Student: The target is a stress responsive protein from Bacteroidota: MVQHIVMWKLNDSLEGKNKETLGKELKSQLLLLKEKIKEIVTLEVGLNSAYPERNHDIVLVITFKNFADLDVYAKHPEHVKVVEFVRSITHSRSAVDYEY

The starting nanobody, numbered sequentially along its chain, is: QVQLVESGGGSVQAGGSLRLSCAASGSISLILVMGWFRQAPGKEREGVAALSVFVGSTYYADSVKGRFTVSLDNAKNTVYLQMNSLKPEDTALYYCAAATYFPYRVSDADLWEYWGQGTQVTVSA

The predicted pose of the binder on its target:
């Protein structure tokens, strides 16, 4: 199994929307990926609830069967649409991918 | 598939009000955003207003801020555009649109997936 974990720091605003709204919008779009990309085994999204000055704002936790399925996900057209939105609303990204 | 059906277009004098409706049907559980575009003769289709279905956040073009209000009735799967203080410049064919992802530029018509047939709004001086 492969664990894919990504955390972002959100921008303060976009098009009049504040950080809290942007996080909820990104969460809603990320949650739908499980219905669009069959290689996803499990998918969880968390919004940060503590220490906003030092923590990231949102986390994505995905499991795949193997690294080949992670690569299929990364190149998937539906994932590409998420990346475009992420680029418009985030300024920091941290990620870990590991086998278990 | 998603089907969008607009209604409520018509003719009104400047300063008047009109309410557009857009009923969504089909595979609507995946829709994240709904909105309104308009196209005047000889012009490009332009974004007017949009609403995030689950979050409730809104977007408005500068030309309509304070005059137009977008809203959603979840029970009827219907989005509305309340248009107040109408001007002759608001004369256009108004389209309902929807997407199953958030467009990174809400005003860009090319980023939206589903479209209604359009309803005509005519504002006379």
């Amino acid at each position: 199994m492969v664990q894919h974990i990504v955390m972002w720091k959100l921008n303060d605003s976009l098009e009049g929307k504040n950080k809290e709204t942007l996080g909820k919008e990104l969460k809603s779009q990320l949650l739908l990926l499980k219905e669009k990309i069959k290689e996803i085994v499990t998918l969880e999204v968390g919004l940060n609830s503590a220490y906003p000055e030092r923590n990231h704002d949102i986390v994505l936790v995905i499991t795949f069967k193997n690294f080949a399925d992670l690569d299929v996900y990364a190149k998937h057209p539906e994932h590409v649409k998420v990346v475009e939105f992420v680029r418009s609303i985030t300024h920091s990204r941290s990620a870990v991918d590991y086998e278990y | 598939q998603v089907q969008l059906v607009e209604s409520g277009g018509g003719s009104v004098q400047a300063g008047g009000s009109l309410r557009l409706s857009c009923a969504a049907s089909g595979s609507i559980s995946l829709i994240l955003v709904m909105g309104w575009f308009r196209q005047a003769p000889g012009k490009e289709r332009e974004g007017v207003a949009a609403l995030s279905v689950f979050v409730g956040s809104t977007y408005y073009a500068d030309s309509v801020k304070g005059r137009f209000t977008v809203s959603l009735d979840n029970a009827k799967n219907t989005v509305y555009l309340q248009m107040n203080s109408l001007k002759p410049e608001d004369t256009a064919l108004y389209y309902c649109a929807a997407a199953t992802y958030f467009p990174y530029r809400v005003s860009d018509a090319d980023l939206w997936e589903y479209w209604g047939q359009g309803t005509q709004v005519t504002v006379s001086a």

All structures and binding outcomes here are computed predictions, not measurements.

Binder Ser52 grazes target Glu25, and Ser57 hydrogen-bonds to it. Would the p.Ser52Thr + p.Ser57Glu mutant lose grip?

Tutor: Yes, its predicted grip loosens, and no reliable pose emerges. A carboxylate facing Glu25 may repel it, though either mutation could be responsible.

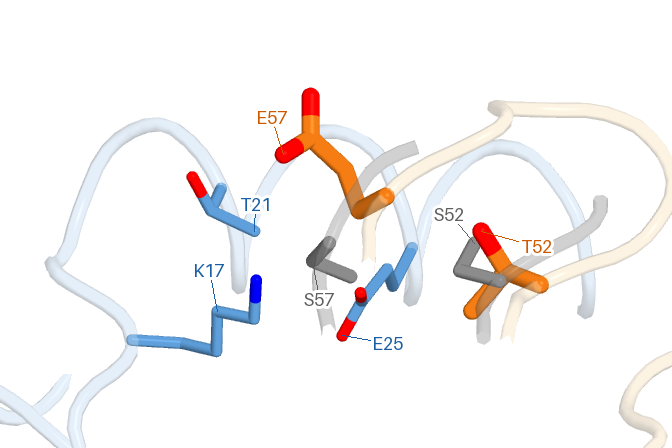
The p.Ser52Thr + p.Ser57Glu sites, with old side chains gray, new ones orange, and target Lys17, Thr21 and Glu25 blue. Dashes in these pictures mark polar contacts in a single prediction; a bond that most other predictions lack is treated as absent in the text.

Student: Binder Leu32 rests against target Ser28, Gln29 and Leu32, Tyr101 against target Lys81, and Phe102 against target Glu25, Gln29 and Phe85. Does p.Leu32Phe + p.Tyr101Phe + p.Phe102Val help or harm?

Tutor: It harms predicted binding and leaves the pose uncertain. Extra bulk at binder position 32, a missing hydroxyl at 101 or a smaller side chain at 102 could each spoil the fit.

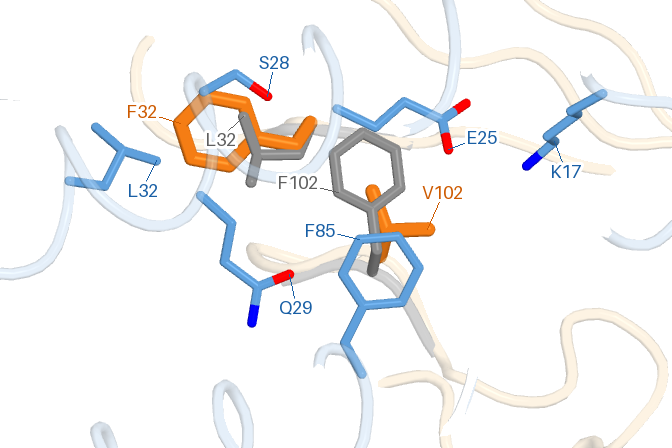
Mutations p.Leu32Phe + p.Phe102Val, overlaid on the template's pose, near target Gln29, Leu32 and Phe85.

Student: Binder Val106 brushes target Glu15 and Lys17. If I change it along with Leu32 and Tyr101, in p.Leu32Arg + p.Tyr101Val + p.Val106Lys, does binding go down?

Tutor: Yes, it is predicted to drop. The new contacts are unclear, but added positive charge may suit this lysine-rich surface poorly.

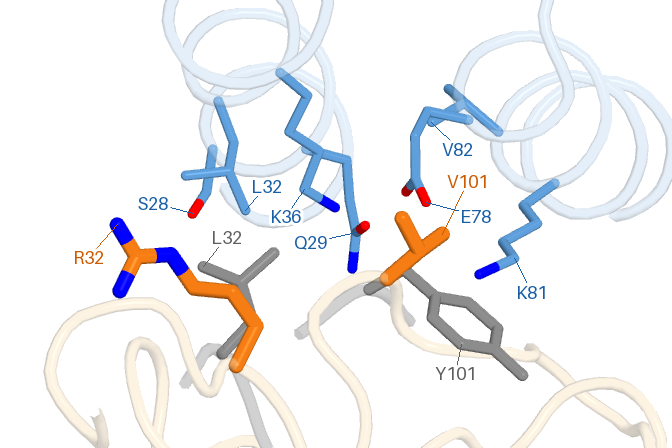
Mutations p.Leu32Arg + p.Tyr101Val near target Gln29, Leu32, Lys36 and Lys81.

Student: In CDR2, Tyr59 lies against target Glu15. Evaluate the effect of p.Tyr59Trp on affinity.

Tutor: Predicted affinity increases, so this mutant becomes the template. Tryptophan keeps the Glu15 contact, and its broader ring probably covers more of that residue.

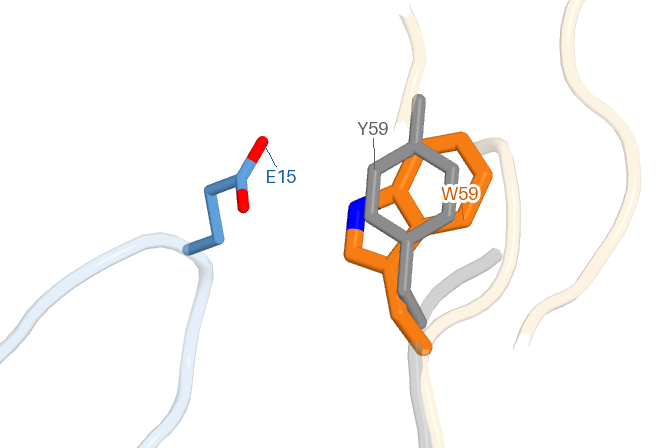
Mutation p.Tyr59Trp beside target Glu15.

Student: The CDR1 leucines at 30 and 32 both touch the target's Leu32. Would p.Leu30Phe + p.Leu32Met lose grip?

Tutor: Yes, the modelled grip loosens sharply, with no dependable pose. This hydrophobic spot may need leucine's shape at one or both positions.

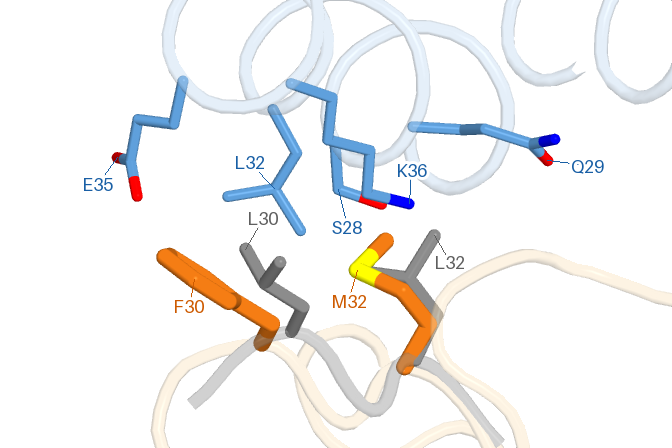
Mutations p.Leu30Phe + p.Leu32Met near target Ser28, Gln29 and Leu32.

Student: Tell me plainly whether p.Tyr101Met, replacing the CDR3 ring against target Lys81, helps or harms.

Tutor: It greatly harms predicted binding, and the binder's placement becomes uncertain. As a lone mutation, it isolates Tyr101, whose flat ring likely supports lysine's hydrocarbon stem better than flexible methionine can.

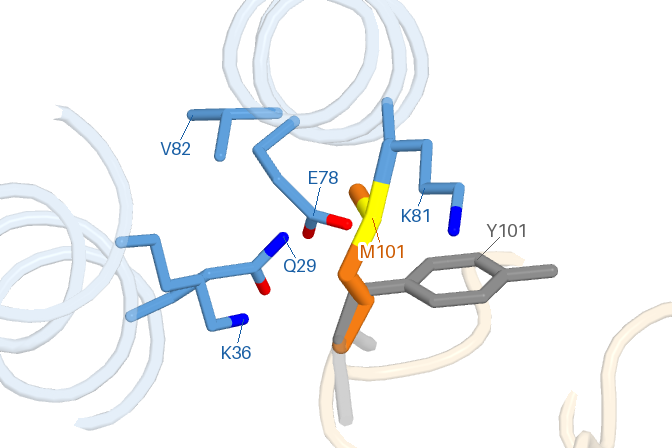
Mutation p.Tyr101Met near target Gln29, Lys81 and Val82.

Student: Binder Thr58 skims target Lys17, and Ser107 skims target Glu15. If I introduce p.Thr58Leu + p.Ser107Ile, does binding go down?

Tutor: Yes, computed binding drops, without a clear pose. Such marginal contacts don't explain the loss.

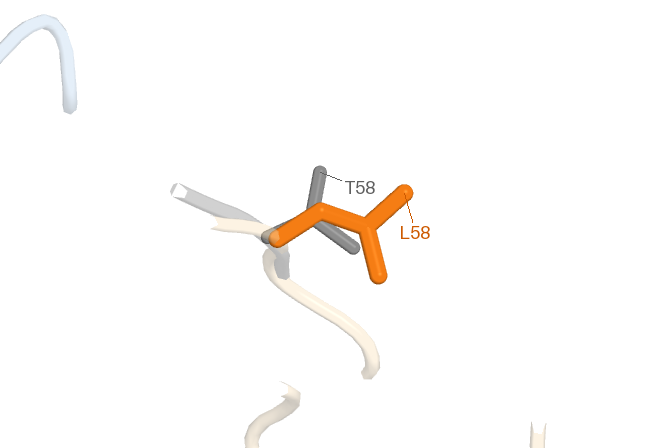
The p.Thr58Leu site, with no target residue close enough to draw.

Student: Binder Val55 sits against target Lys24 and Glu25, and the latter also meets binder Ser52 and Phe102. How does p.Ser52Tyr + p.Val55Gln + p.Phe102Trp affect affinity?

Tutor: Predicted affinity decreases steeply. No pose is trustworthy, but three larger side chains plausibly overcrowd the helix around Glu25.

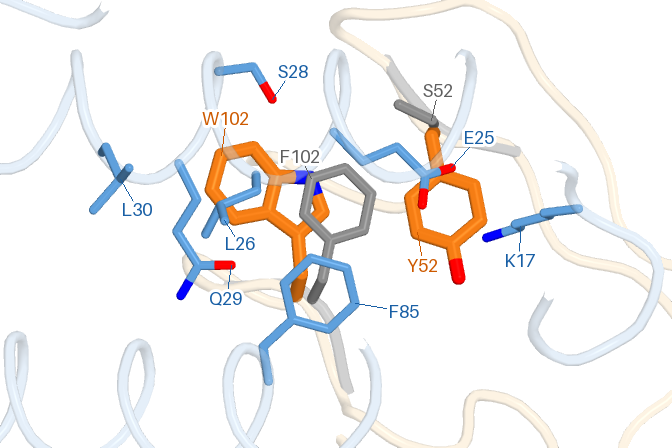
Mutations p.Ser52Tyr + p.Phe102Trp, overlaid on the template's pose, near target Glu25, Gln29 and Phe85.

Student: Binder Phe54 has no steady contact, unlike Phe102, while Glu113 forms a salt bridge with target Lys81. Would p.Phe54Ile + p.Phe102Val + p.Glu113Asp lose grip?

Tutor: Yes, its expected grip is far looser and its pose unresolved. The shorter aspartate may miss Lys81, and valine may underfill the ring's space.

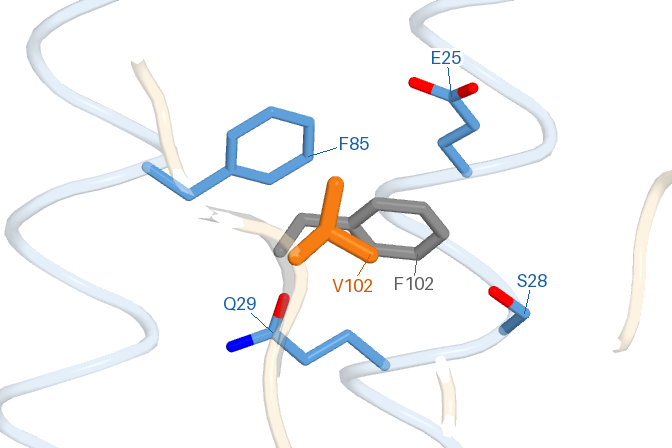
Mutation p.Phe102Val, overlaid on the template's pose, near target Glu25, Gln29 and Phe85.

Student: Does p.Ser52Asn + p.Phe102Tyr, changing two neighbors of target Glu25, help or harm?

Tutor: It severely harms modelled binding, leaving no convincing pose. Both side chains grow only modestly, which suggests little room for extra polar atoms at one or both sites.

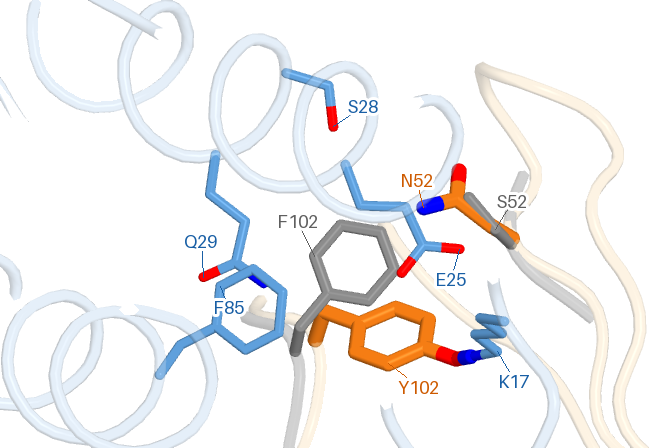
Mutations p.Ser52Asn + p.Phe102Tyr near target Glu25, Gln29 and Phe85.

Student: Binder Thr100 hydrogen-bonds through its backbone to target Lys36, Phe102 reaches target Phe85, and Val106 grazes target Glu15. With p.Thr100Asp + p.Phe102Ile + p.Val106Leu, does binding go down?

Tutor: Yes, it drops in the prediction. Asp100 keeps the backbone bond and adds packing and a salt bridge with Lys36, but lies near target Glu78. Ile102 retains phenylalanine's partners, including a backbone hydrogen bond to target Gln29, while Leu106 only brushes target Glu15 and Lys17. Repulsion from Glu78 or loss of the ring may outweigh the new bridge.

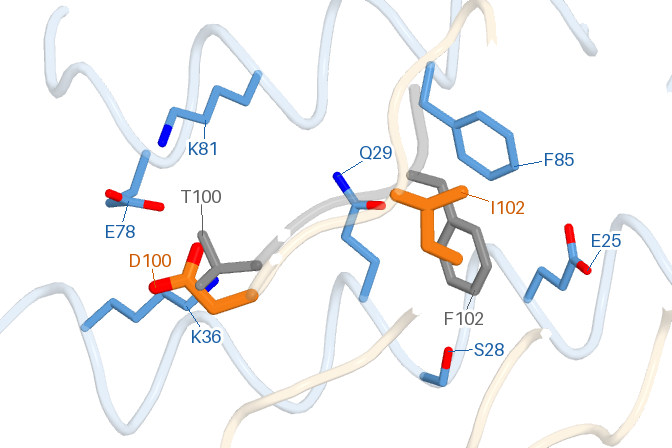
Mutations p.Thr100Asp + p.Phe102Ile near target Gln29, Lys36, Glu78 and Phe85.

Student: Evaluate p.Ser52Arg + p.Phe102Ile, again at the pair beside target Glu25.

Tutor: Computed affinity decreases greatly, and no pose is reliable. Arginine could in principle pair with Glu25, but may be too large for serine's place, and the ring is gone too.

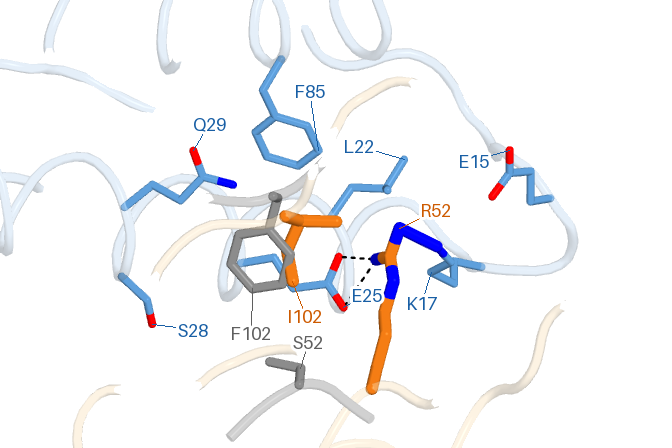
Mutations p.Ser52Arg + p.Phe102Ile near target Lys17, Glu25 and Phe85.

Student: Binder Leu30 touches target Leu32, Phe102 touches target Phe85, and Tyr104 touches target Glu84. Would p.Leu30His + p.Phe102Asp + p.Tyr104Trp lose grip?

Tutor: Yes, the predicted grip is much weaker, with no settled pose. One likely cost is aspartate removing hydrophobic packing while bringing negative charge toward target Glu25.

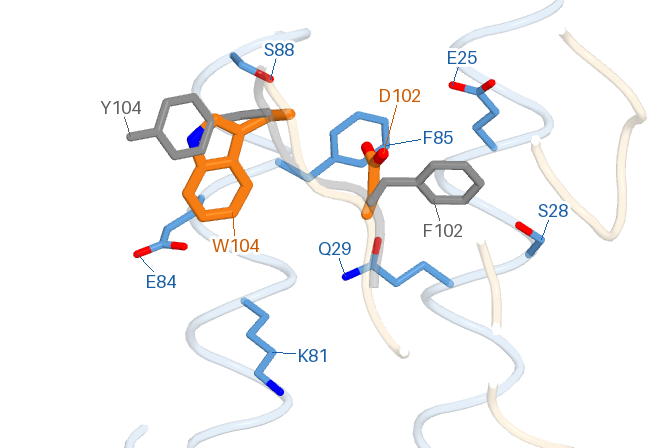
Mutations p.Phe102Asp + p.Tyr104Trp, overlaid on the template's pose, near target Glu25, Glu84 and Phe85.

Student: Does p.Leu32His + p.Tyr101Lys, replacing side chains against target Leu32 and Lys81, help or harm?

Tutor: It badly harms expected binding, and the contacts cannot be placed. Histidine may be too polar for leucine's patch, and lysine may repel Lys81.

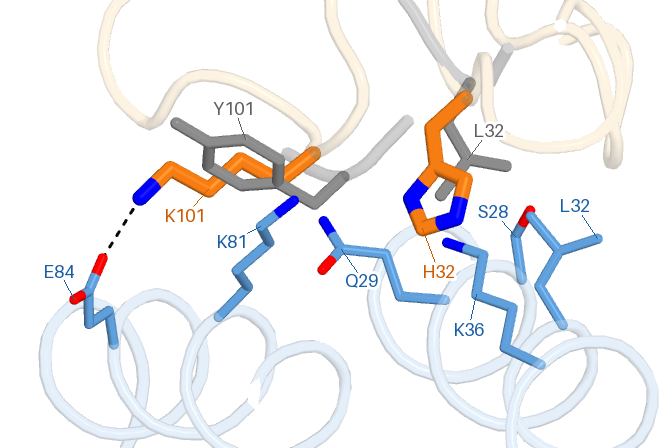
Mutations p.Leu32His + p.Tyr101Lys near target Leu32, Lys36 and Lys81.

Student: Binder Ser57 bonds to target Glu25 and Thr100 to target Lys36, while Val106 just reaches target Glu15. If I introduce p.Ser57Gly + p.Thr100Ser + p.Val106Leu, does binding go down?

Tutor: No, predicted binding goes up, and this becomes the template. Gly57 only grazes target Lys17, Thr21 and Glu25, but binder Ser52 now hydrogen-bonds to Glu25, and Val55 meets Thr21. Ser100 adds a second hydrogen bond to Lys36, and Leu106 settles against Glu15. Glycine may let CDR2 sit closer, though no single mutation can take the credit.

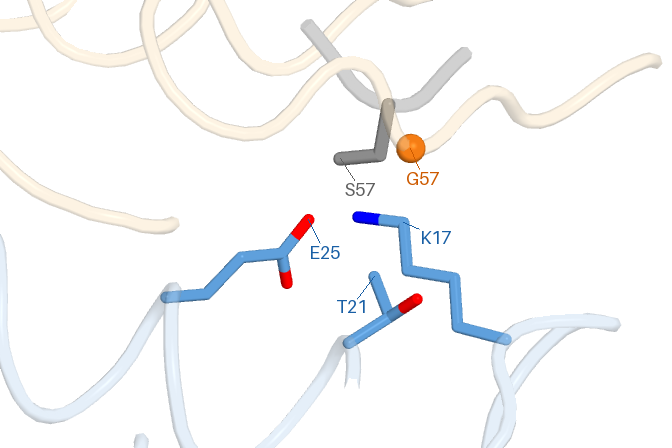
Mutation p.Ser57Gly near target Lys17, Thr21 and Glu25.

Student: Neither Ile28 in CDR1 nor Phe54 in CDR2 steadily touches the target. Evaluate p.Ile28Thr + p.Phe54Gly.

Tutor: Modelled affinity increases, and both mutations join the template. Neither new residue makes a steady contact, and binder Val55 loses target Thr21, so these contacts don't explain the gain. A change in loop shape is one possibility.

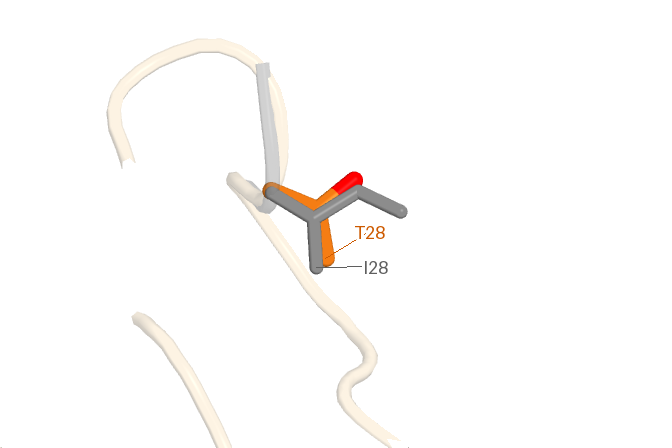
The p.Ile28Thr site, with no target residue close enough to draw.

Student: Binder Met34 also lacks a steady contact. Would p.Met34Phe lose grip?

Tutor: No, its predicted grip stays about the same, and the template is kept. Phe34 has no steady partner on the target either, which may be why.

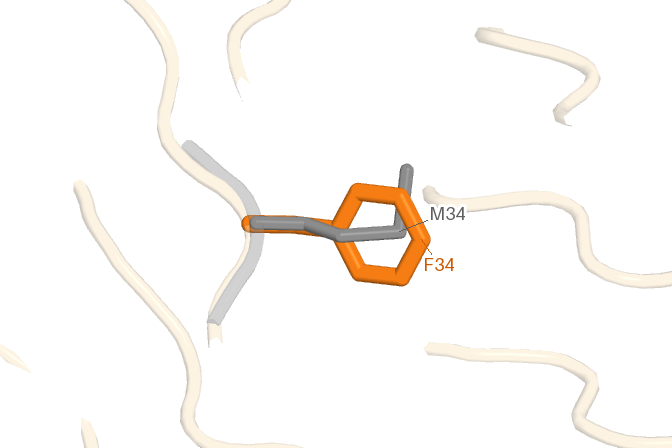
The p.Met34Phe site, with no target residue close enough to draw.

Student: Which design is best overall?

Tutor: The one carrying p.Ile28Thr + p.Phe54Gly + p.Ser57Gly + p.Tyr59Trp + p.Thr100Ser + p.Val106Leu. It is predicted to bind far better than the starting nanobody, with moderate confidence in its interface: QVQLVESGGGSVQAGGSLRLSCAASGSTSLILVMGWFRQAPGKEREGVAALSVGVGGTWYADSVKGRFTVSLDNAKNTVYLQMNSLKPEDTALYYCAAASYFPYRLSDADLWEYWGQGTQVTVSA

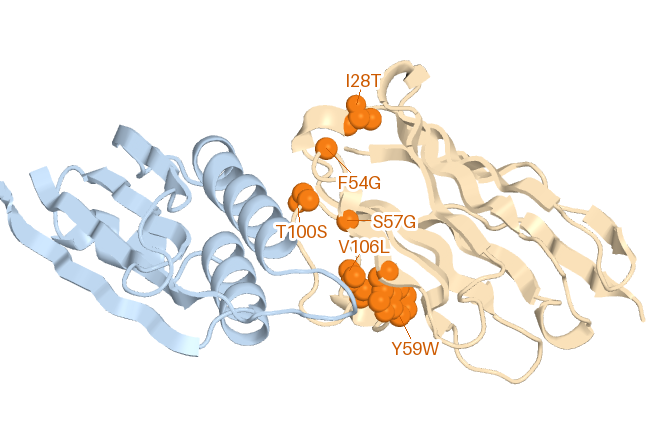
The final complex, with the target pale blue, the binder pale orange and the mutated side chains as orange spheres.

Student: So what does this target want from a binder?

Tutor: The predictions favor aromatic and aliphatic side chains laid against its helices: binder Tyr101 on target Gln29 and Lys81, Phe102 on target Glu25, Gln29 and Phe85, Tyr104 on target Glu84, Leu32 on target Ser28, Gln29 and Leu32, and Val55 on target Lys24 and Glu25. Of these, only Tyr101 is tested alone, but every mutant replacing binder Leu32 or Phe102 also fares worse.

Around that core, they favor small hydrogen-bonding residues, Ser52 for target Glu25 and Ser100 for target Lys36, with glycine at 57 and Glu113 bridging to target Lys81. The target's loop at Glu15 suits the larger Trp59 and Leu106, the latter also bonding through its backbone.

They argue against losing Tyr101 and, less certainly because those mutations come in groups, against enlarging binder Ser52, putting charges at binder positions 32, 101 or 102, or placing acidic side chains near target Glu25 or Glu78.